Reshaping a minibinder against a bacterial YcfA family protein

The target is a bacterial YcfA family protein, or possibly one domain of it: MAIDFFKIRGLTAGEIIGALLADGFVWRKSRRGTSHRRYFHNDGRRVTVAFHGANTTFVPKTLKSMVEEQAGWTEDDLVRLGLMKR

The starting design is a 92-residue minibinder: ETYTLTLDDVTITLDPDEPPIIIDVVLTSEEAKRNIGEFVARLKRLLREFLESVGATDIKITARPFDDGSIDIDVKYRNKNGEKRVIFIEVV

This is the structural model for those sequences.
């Protein structure tokens, strides 16, 4: 059940944000101007995305934090959301 | 009931039974900024001790720093009535 991060290592900020919106997260603009966008879900999840343009990619530790710890996604979720192929 | 918590130049006001979902914290103390890890540890301890004092259980407080200097602090707990609550704190 562990996520195969090698398969998703190239995910961009645009792709992740699209999946967050599809999974019911909403963006709340910060009062402070920042590149870090915070996406909130009514079930108590928050995902923070360092957004430097839709093509931004992430080092493995950051990608794992965003996907696994913050979004709480499993491989089944990633496939459902179009971020991973089985 | 609404409570006021103070740490250095930061004040947080909340009802632990029905808290606000999002709390923005602006840190203006230069000493706290220079030692942000200690400030965050003190804030987490203050929040935990407060929540325990008002009957909260299952308290989980996590902090995640970012390279823009901001910090996400997620506070999850059950209030005194057993209801799950989440507070999203942004320290800037």
């Amino acid at each position: 059940m562990a996520i195969d991060f090698f398969k998703i290592r190239g995910l961009t900020a645009g792709e992740i944000i699209g999946a967050l919106l599809a999974d019911g997260f909403v963006w709340r603009k910060s009062r402070r101007g920042t590149s870090h966008r915070r996406y909130f879900h009514n079930d108590g999840r928050r995902v923070t995305v360092a957004f430097h343009g839709a093509n931004t990619t992430f080092v493995p530790k950051t990608l794992k934090s965003m996907v696994e710890e913050q979004a709480g996604w499993t491989e089944d979720d990633l496939v459902r959301l179009g971020l991973m192929k089985r | 009931e609404t409570y006021t918590l103070t740490l250095d130049d930061v004040t947080i006001t909340l009802d632990p039974d029905e808290p606000p979902i999002i709390i923005d914290v602006v840190l203006t103390s230069e000493e706290a900024k220079r030692n942000i890890g200690e400030f965050v540890a003190r804030l987490k301890r203050l929040l935990r001790e407060f929540l325990e004092s008002v009957g909260a259980t299952d308290i989980k407080i996590t902090a995640r720093p970012f390279d823009d200097g901001s910090i996400d602090i997620d506070v999850k707990y059950r209030n005194k009535n057993g209801e799950k609550r989440v507070i999203f704190i942004e320290v800037v």

The site is rich in arginine. Target strands present H36, R38, F40, G44, R45, R46 and T48, a loop adds R28, R31 and R32, and a helical stretch contributes S65, E69 and Q70. The binder meets this surface mainly with its strands 3 to 6.

Every structure and binding outcome here comes from computational prediction, not measurement. Each variant is compared with the parent, meaning the best design so far.

Variant 1. Binder E90, on strand 6, lies against target R38 and forms salt bridges with R38 and R46. Does the E90Y variant lose affinity for the target? Prediction: yes, affinity is lost. The model cannot place this variant reliably, so the tyrosine's contacts are unknown. Removing a negative charge beside two arginines is the likely cost, and the starting design remains the parent.

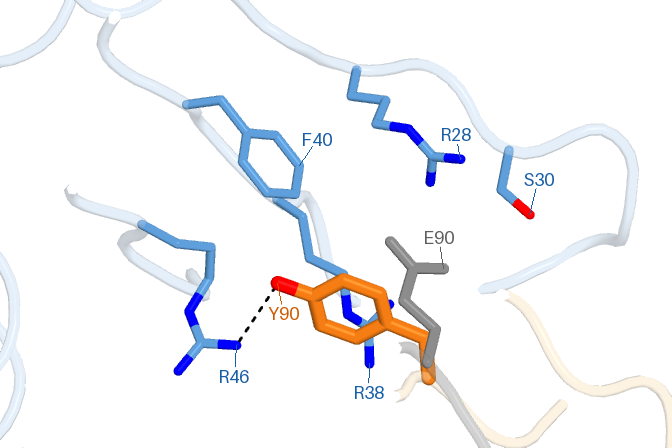
E90Y near target R38, F40 and R46, with the old side chain in gray, the new one in orange and target residues in blue. In every panel, a dashed line is a polar contact in that particular model; only those that persist from model to model count as bonds in the text.

Variant 2. Binder F88, also on strand 6, rests against target F40, G44, R45 and R46. If F88Q goes into the binder, is the complex more or less stable? Prediction: less stable. No dependable arrangement of the complex emerges. A flexible, polar glutamine is probably a poor substitute for a flat, nonpolar ring on this patch.

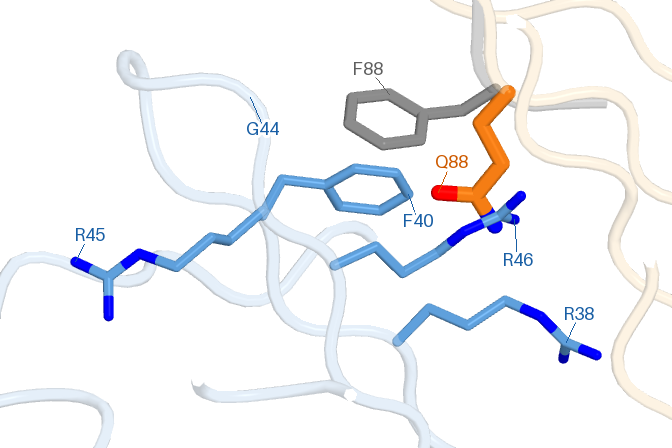
F88Q laid onto the parent's pose, beside target F40, G44, R45 and R46.

Variant 3. On strand 4, binder F66 sits against target H36 and T48. Does F66N reduce the binder's affinity? Prediction: yes, affinity seems to decrease. The variant's position on the target is uncertain. Asparagine is smaller and more polar, and presumably cannot cover the histidine ring and threonine as phenylalanine does.

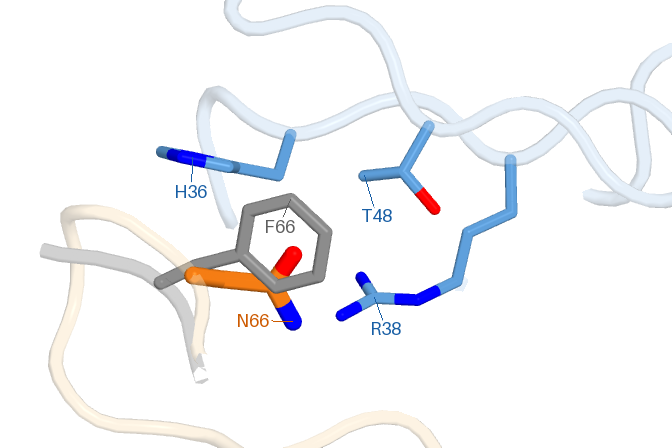
F66N overlaid on the parent's pose, with target H36, R38 and T48.

Variant 4. Binder R64 reaches from strand 4 to hydrogen bond with target S65, pair with E69 and touch Q70. Following R64T, how does the binder compare with the parent? Prediction: it binds worse. There is no trustworthy structure to inspect, but threonine lacks both the length and the positive charge that probably sustain this link to the target's helix.

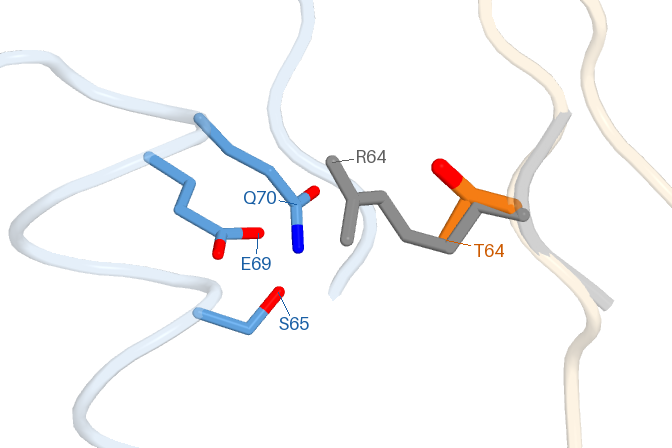
R64T placed on the parent's pose, with target S65, E69 and Q70.

Variant 5. On strand 6, binder V86 touches target G44, while binder F88 covers target F40 and G44 through R46. How do V86H and F88L together affect the binder? Prediction: it probably underperforms the parent. The binding geometry is unresolved. Leucine gives up a flat ring and histidine adds polar bulk, but the loss cannot be assigned to either swap alone.

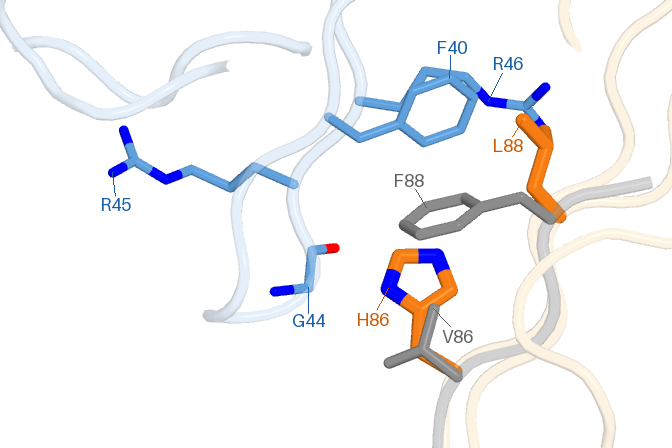
V86H and F88L on the parent's pose, near target F40, G44, R45 and R46.

Variant 6. Binder I89, on strand 6, hydrogen bonds to target R46 through its backbone. Tighter or looser binding after I89V? Prediction: looser. The model settles on no reliable placement. Valine offers the same backbone groups, so the known contact does not explain the result.

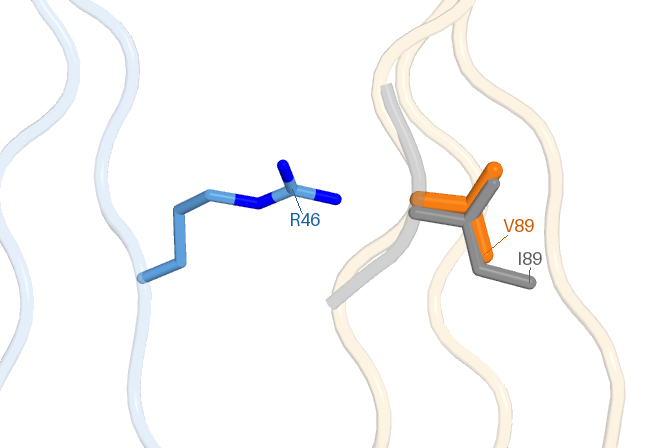
I89V beside target R46.

Variant 7. Binder I22, on strand 3, nestles against target R28 and F40. Does the I22E variant lose affinity? Prediction: yes, it does. How it would dock is unclear. Glutamate might look like a natural partner for R28, but the position also faces F40, and a charge there probably costs useful nonpolar packing.

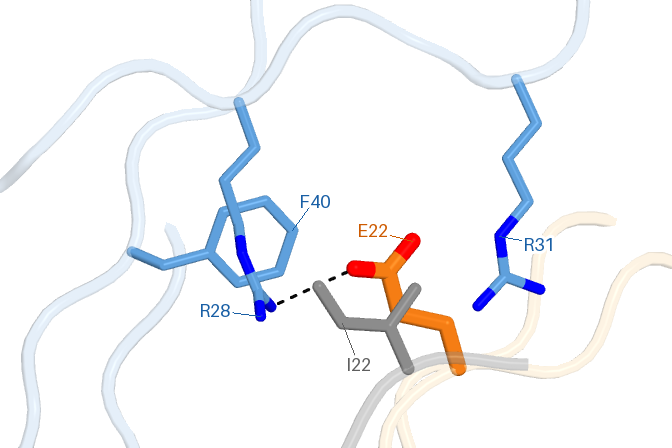
I22E with target R28, R31 and F40.

Variant 8. From strand 5, binder D72 forms salt bridges with target R38 and R46, lies against R46 and hydrogen bonds to T48. With D72G, is the complex more or less stable? Prediction: less stable. No firm model of the complex results. Glycine removes the side chain behind those interactions, and its flexibility may also weaken the strand.

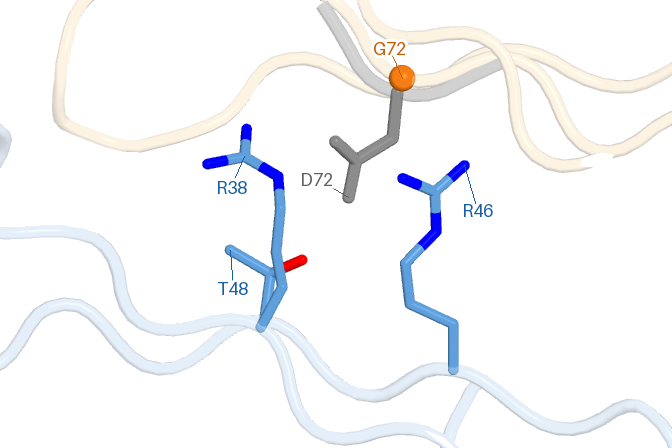
D72G laid onto the parent's pose, among target R38, R46 and T48.

Variant 9. Binder S70, on strand 5, makes a hydrogen bond to target R38. Does S70Y reduce affinity? Prediction: yes, affinity seems to fall. The new contacts cannot be read with confidence. Tyrosine keeps a hydroxyl but carries it much farther out on a bulky ring, which may spoil the hydrogen bond or crowd the site.

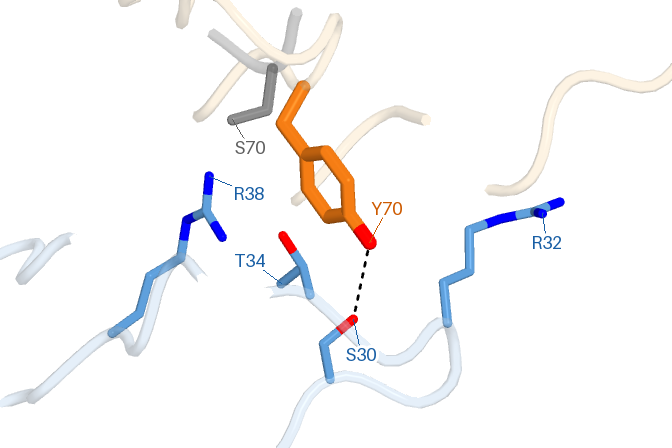
S70Y near target S30, R32, T34 and R38.

Variant 10. Binder F66 covers target H36 and T48. Following F66H, how does binding compare with the parent's? Prediction: it is worse. This variant has no well-defined placement either. Histidine keeps an aromatic ring, yet like asparagine it is smaller and more polar, suggesting that this position values a broad hydrophobic surface.

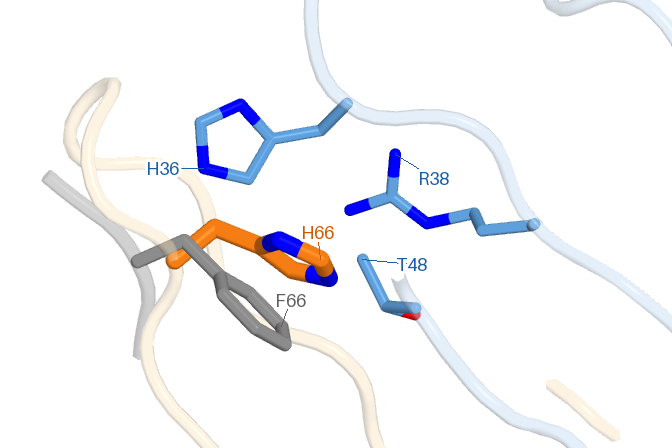
F66H superimposed on the parent's pose, with target H36, R38 and T48.

Variant 11. Binder F88 lies across target F40, G44, R45 and R46. What does F88Y, which adds only a hydroxyl, do to the binder? Prediction: it probably underperforms the parent. The modelled complex is too uncertain to show why. The patch may have little room for the extra polar group, or no good partner for it.

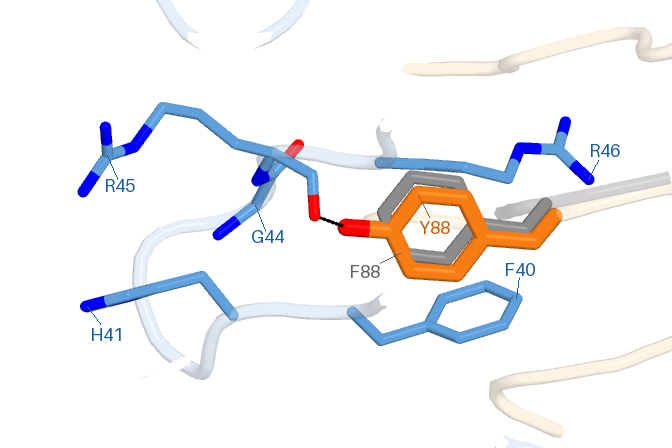
F88Y beside target F40, H41, G44, R45 and R46.

Variant 12. Binder P20, on strand 3, makes no consistent contact with the target. Tighter or looser binding after P20M? Prediction: much tighter, and this variant becomes the parent. Methionine only grazes target H41 and G44, and binder K76 loses its hydrogen bond to the target's G44 backbone. These contacts do not explain so large a gain. One possibility is that removing proline, which restricts the backbone and lacks an amide hydrogen, lets the strand form more regularly.

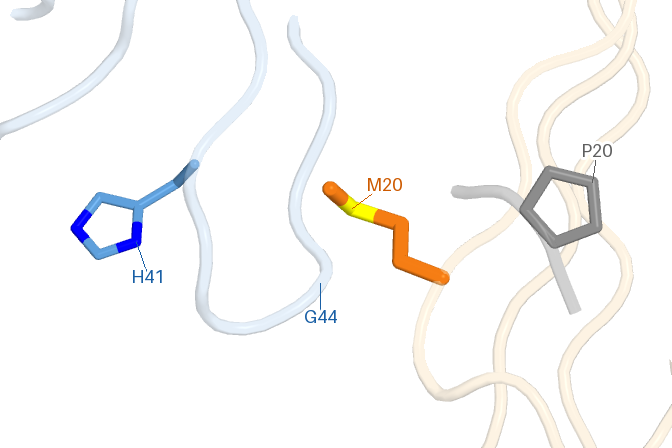
P20M near target H41 and G44, with the old binder laid onto the new pose.

Variant 13. Farther along strand 3, binder V26 just brushes target R31. Does the V26D variant lose affinity? Prediction: no, it gains affinity. Aspartate forms salt bridges with target R31 and R32. The gain probably comes from replacing a marginal contact with a charge that complements the basic loop. V26D joins P20M in the parent.

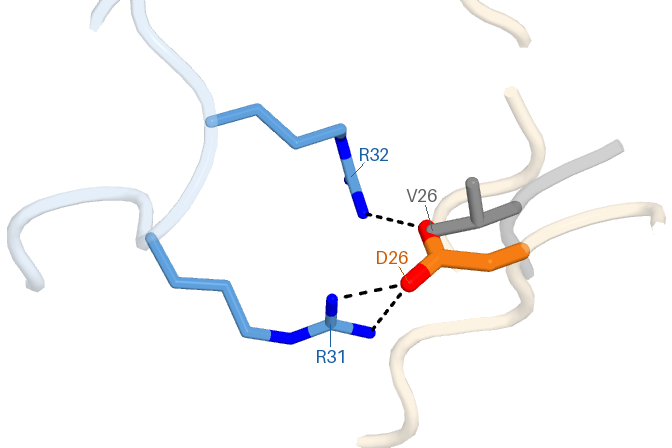
V26D with target R31 and R32.

Variant 14. Binder D24, on strand 3, forms salt bridges with target R28 and R31, and binder V92, on strand 6, touches target R32. If D24E and V92F go in together, is the complex more or less stable? Prediction: more stable, and both swaps are kept. E24 gives up R28 but retains the R31 salt bridge, lies against S30 and R31, and hydrogen bonds to the R31 backbone. F92 rests on R32, and binder M20 now meets target N42. Glutamate's longer reach or phenylalanine's broader face could be responsible, as neither is tested alone.

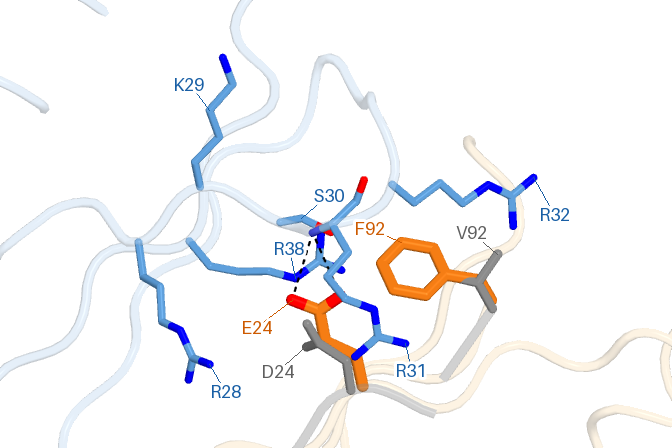
D24E and V92F beside target R28 through R32 and R38.

Variant 15. Binder loop residue D68 hydrogen bonds to target T34 and H36 and leans on H36, while binder S70 bonds to target R38. Do D68Q and S70E together reduce affinity? Prediction: yes, affinity seems to decrease, so neither is kept. E70 forms salt bridges with target R32 and R38, and binder M20 and F66 pick up extra packing. However, Q68 only skims target R32, and binder R64 loses its hold on target S65, E69 and Q70. The new salt bridges apparently do not repay those losses, though either swap could be at fault.

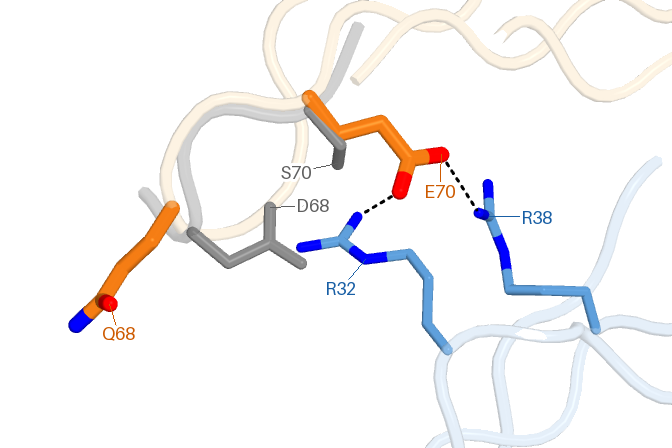
D68Q and S70E near target R32 and R38, with the old binder laid onto the new pose.

Variant 16. Binder I22 sits against target R28 and F40. Following I22W, how does the binder compare with the parent? Prediction: it binds better, and the swap is carried forward. Tryptophan touches the same residues, probably offering more surface to the arginine and the phenyl ring. Together with the loss for glutamate, this suggests that packing matters more here than charge pairing.

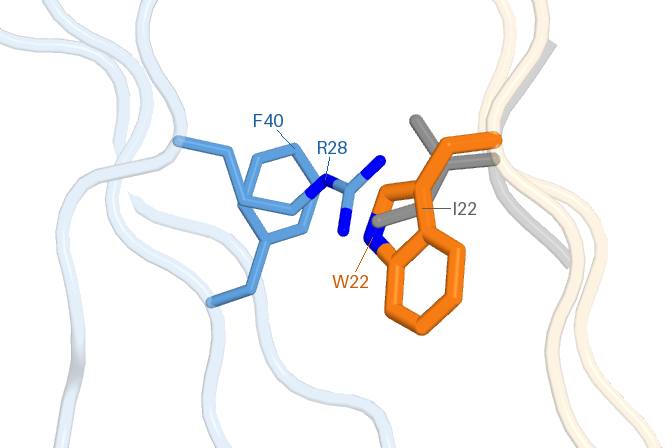
I22W with target R28 and F40.

Variant 17. In the current parent, binder M20 rests on target N42. How does M20H affect the binder? Prediction: it probably underperforms the parent by a wide margin, so methionine stays. Histidine lies against target D43 and G44 instead. Binder F88 and E90 gain interactions with target R38, but binder D26 loses its salt bridge to R32, and binder I73 and K76 lose hydrogen bonds to R46 and G44 (the K76 bond is present again in this parent). Such scattered changes suggest that the rigid, polar ring shifts how the whole binder sits, so simply avoiding proline is not enough.

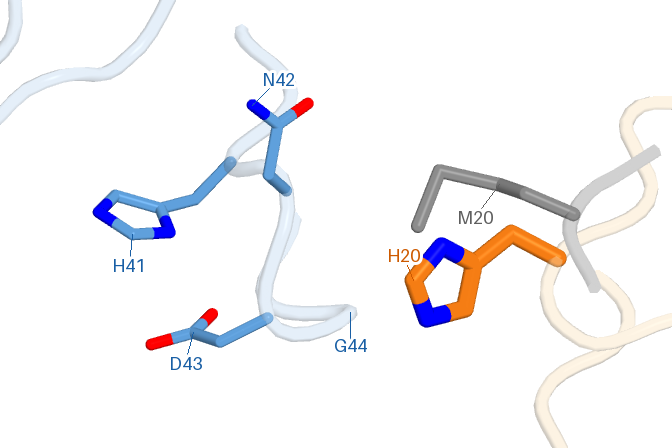
M20H beside target H41, N42, D43 and G44.

Variant 18. Binder F88 still contacts target F40, G44, R45 and R46. Tighter or looser binding after F88W? Prediction: looser, and the parent stands. Tryptophan keeps F40, G44 and R46 but loses R45. It hydrogen bonds to the G44 backbone, while binder K76 stops doing so. Added contacts from binder W22 to target S30 and from binder E90 to target R38 do not rescue it. Phenylalanine's particular size and lack of polar groups seem to fit best.

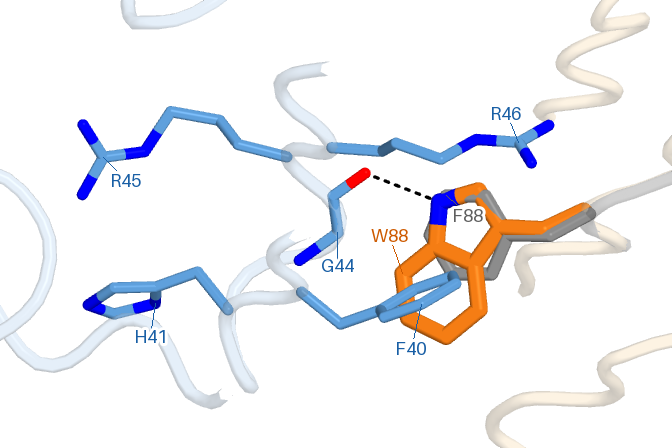
F88W among target F40, H41, G44, R45 and R46.

The best design overall is variant 16, which carries P20M, I22W, D24E, V26D and V92F. It is predicted to bind far better than the starting design, and its interface is modelled with confidence.

Its sequence is: ETYTLTLDDVTITLDPDEPMIWIEVDLTSEEAKRNIGEFVARLKRLLREFLESVGATDIKITARPFDDGSIDIDVKYRNKNGEKRVIFIEVF

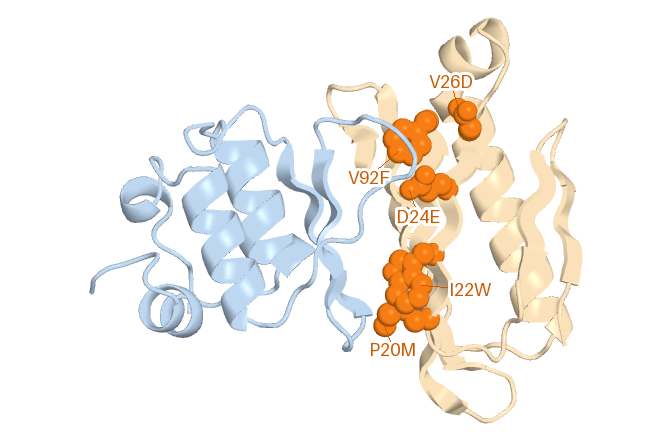
The whole final complex, with the target in pale blue, the binder in pale orange and the side chains that differ from the start as orange spheres.

So what does this target want from a binder? The predictions favor acidic side chains facing its arginines. Binder D72, D74 and E90 gather around target R46, with D72 also reaching R38, while the backbones of binder I73 and I89 hydrogen bond to R46. At the target's basic loop, binder E24 pairs with R31 and D26 with R32. Binder R64 supplies the opposite charge for target E69.

They also favor well-fitted, largely nonpolar side chains: phenylalanine at binder position 88 over target F40 and G44 through R46, phenylalanine at 66 against H36 and T48, and tryptophan at 22 against R28 and F40. Methionine is the best residue tried at binder position 20, for reasons its contacts leave unclear. Binder F92 rests on target R32, although its benefit cannot be separated from that of E24.

The predictions argue against stripping the charge from binder positions 64, 72 or 90, placing polar residues at 20, 22, 66 or 88, and putting tyrosine at 70. Changing D68 and S70 together also costs predicted binding, despite the new salt bridges. Even conservative swaps deserve caution on strand 6, where F88Y, F88W and I89V are all predicted to weaken the complex.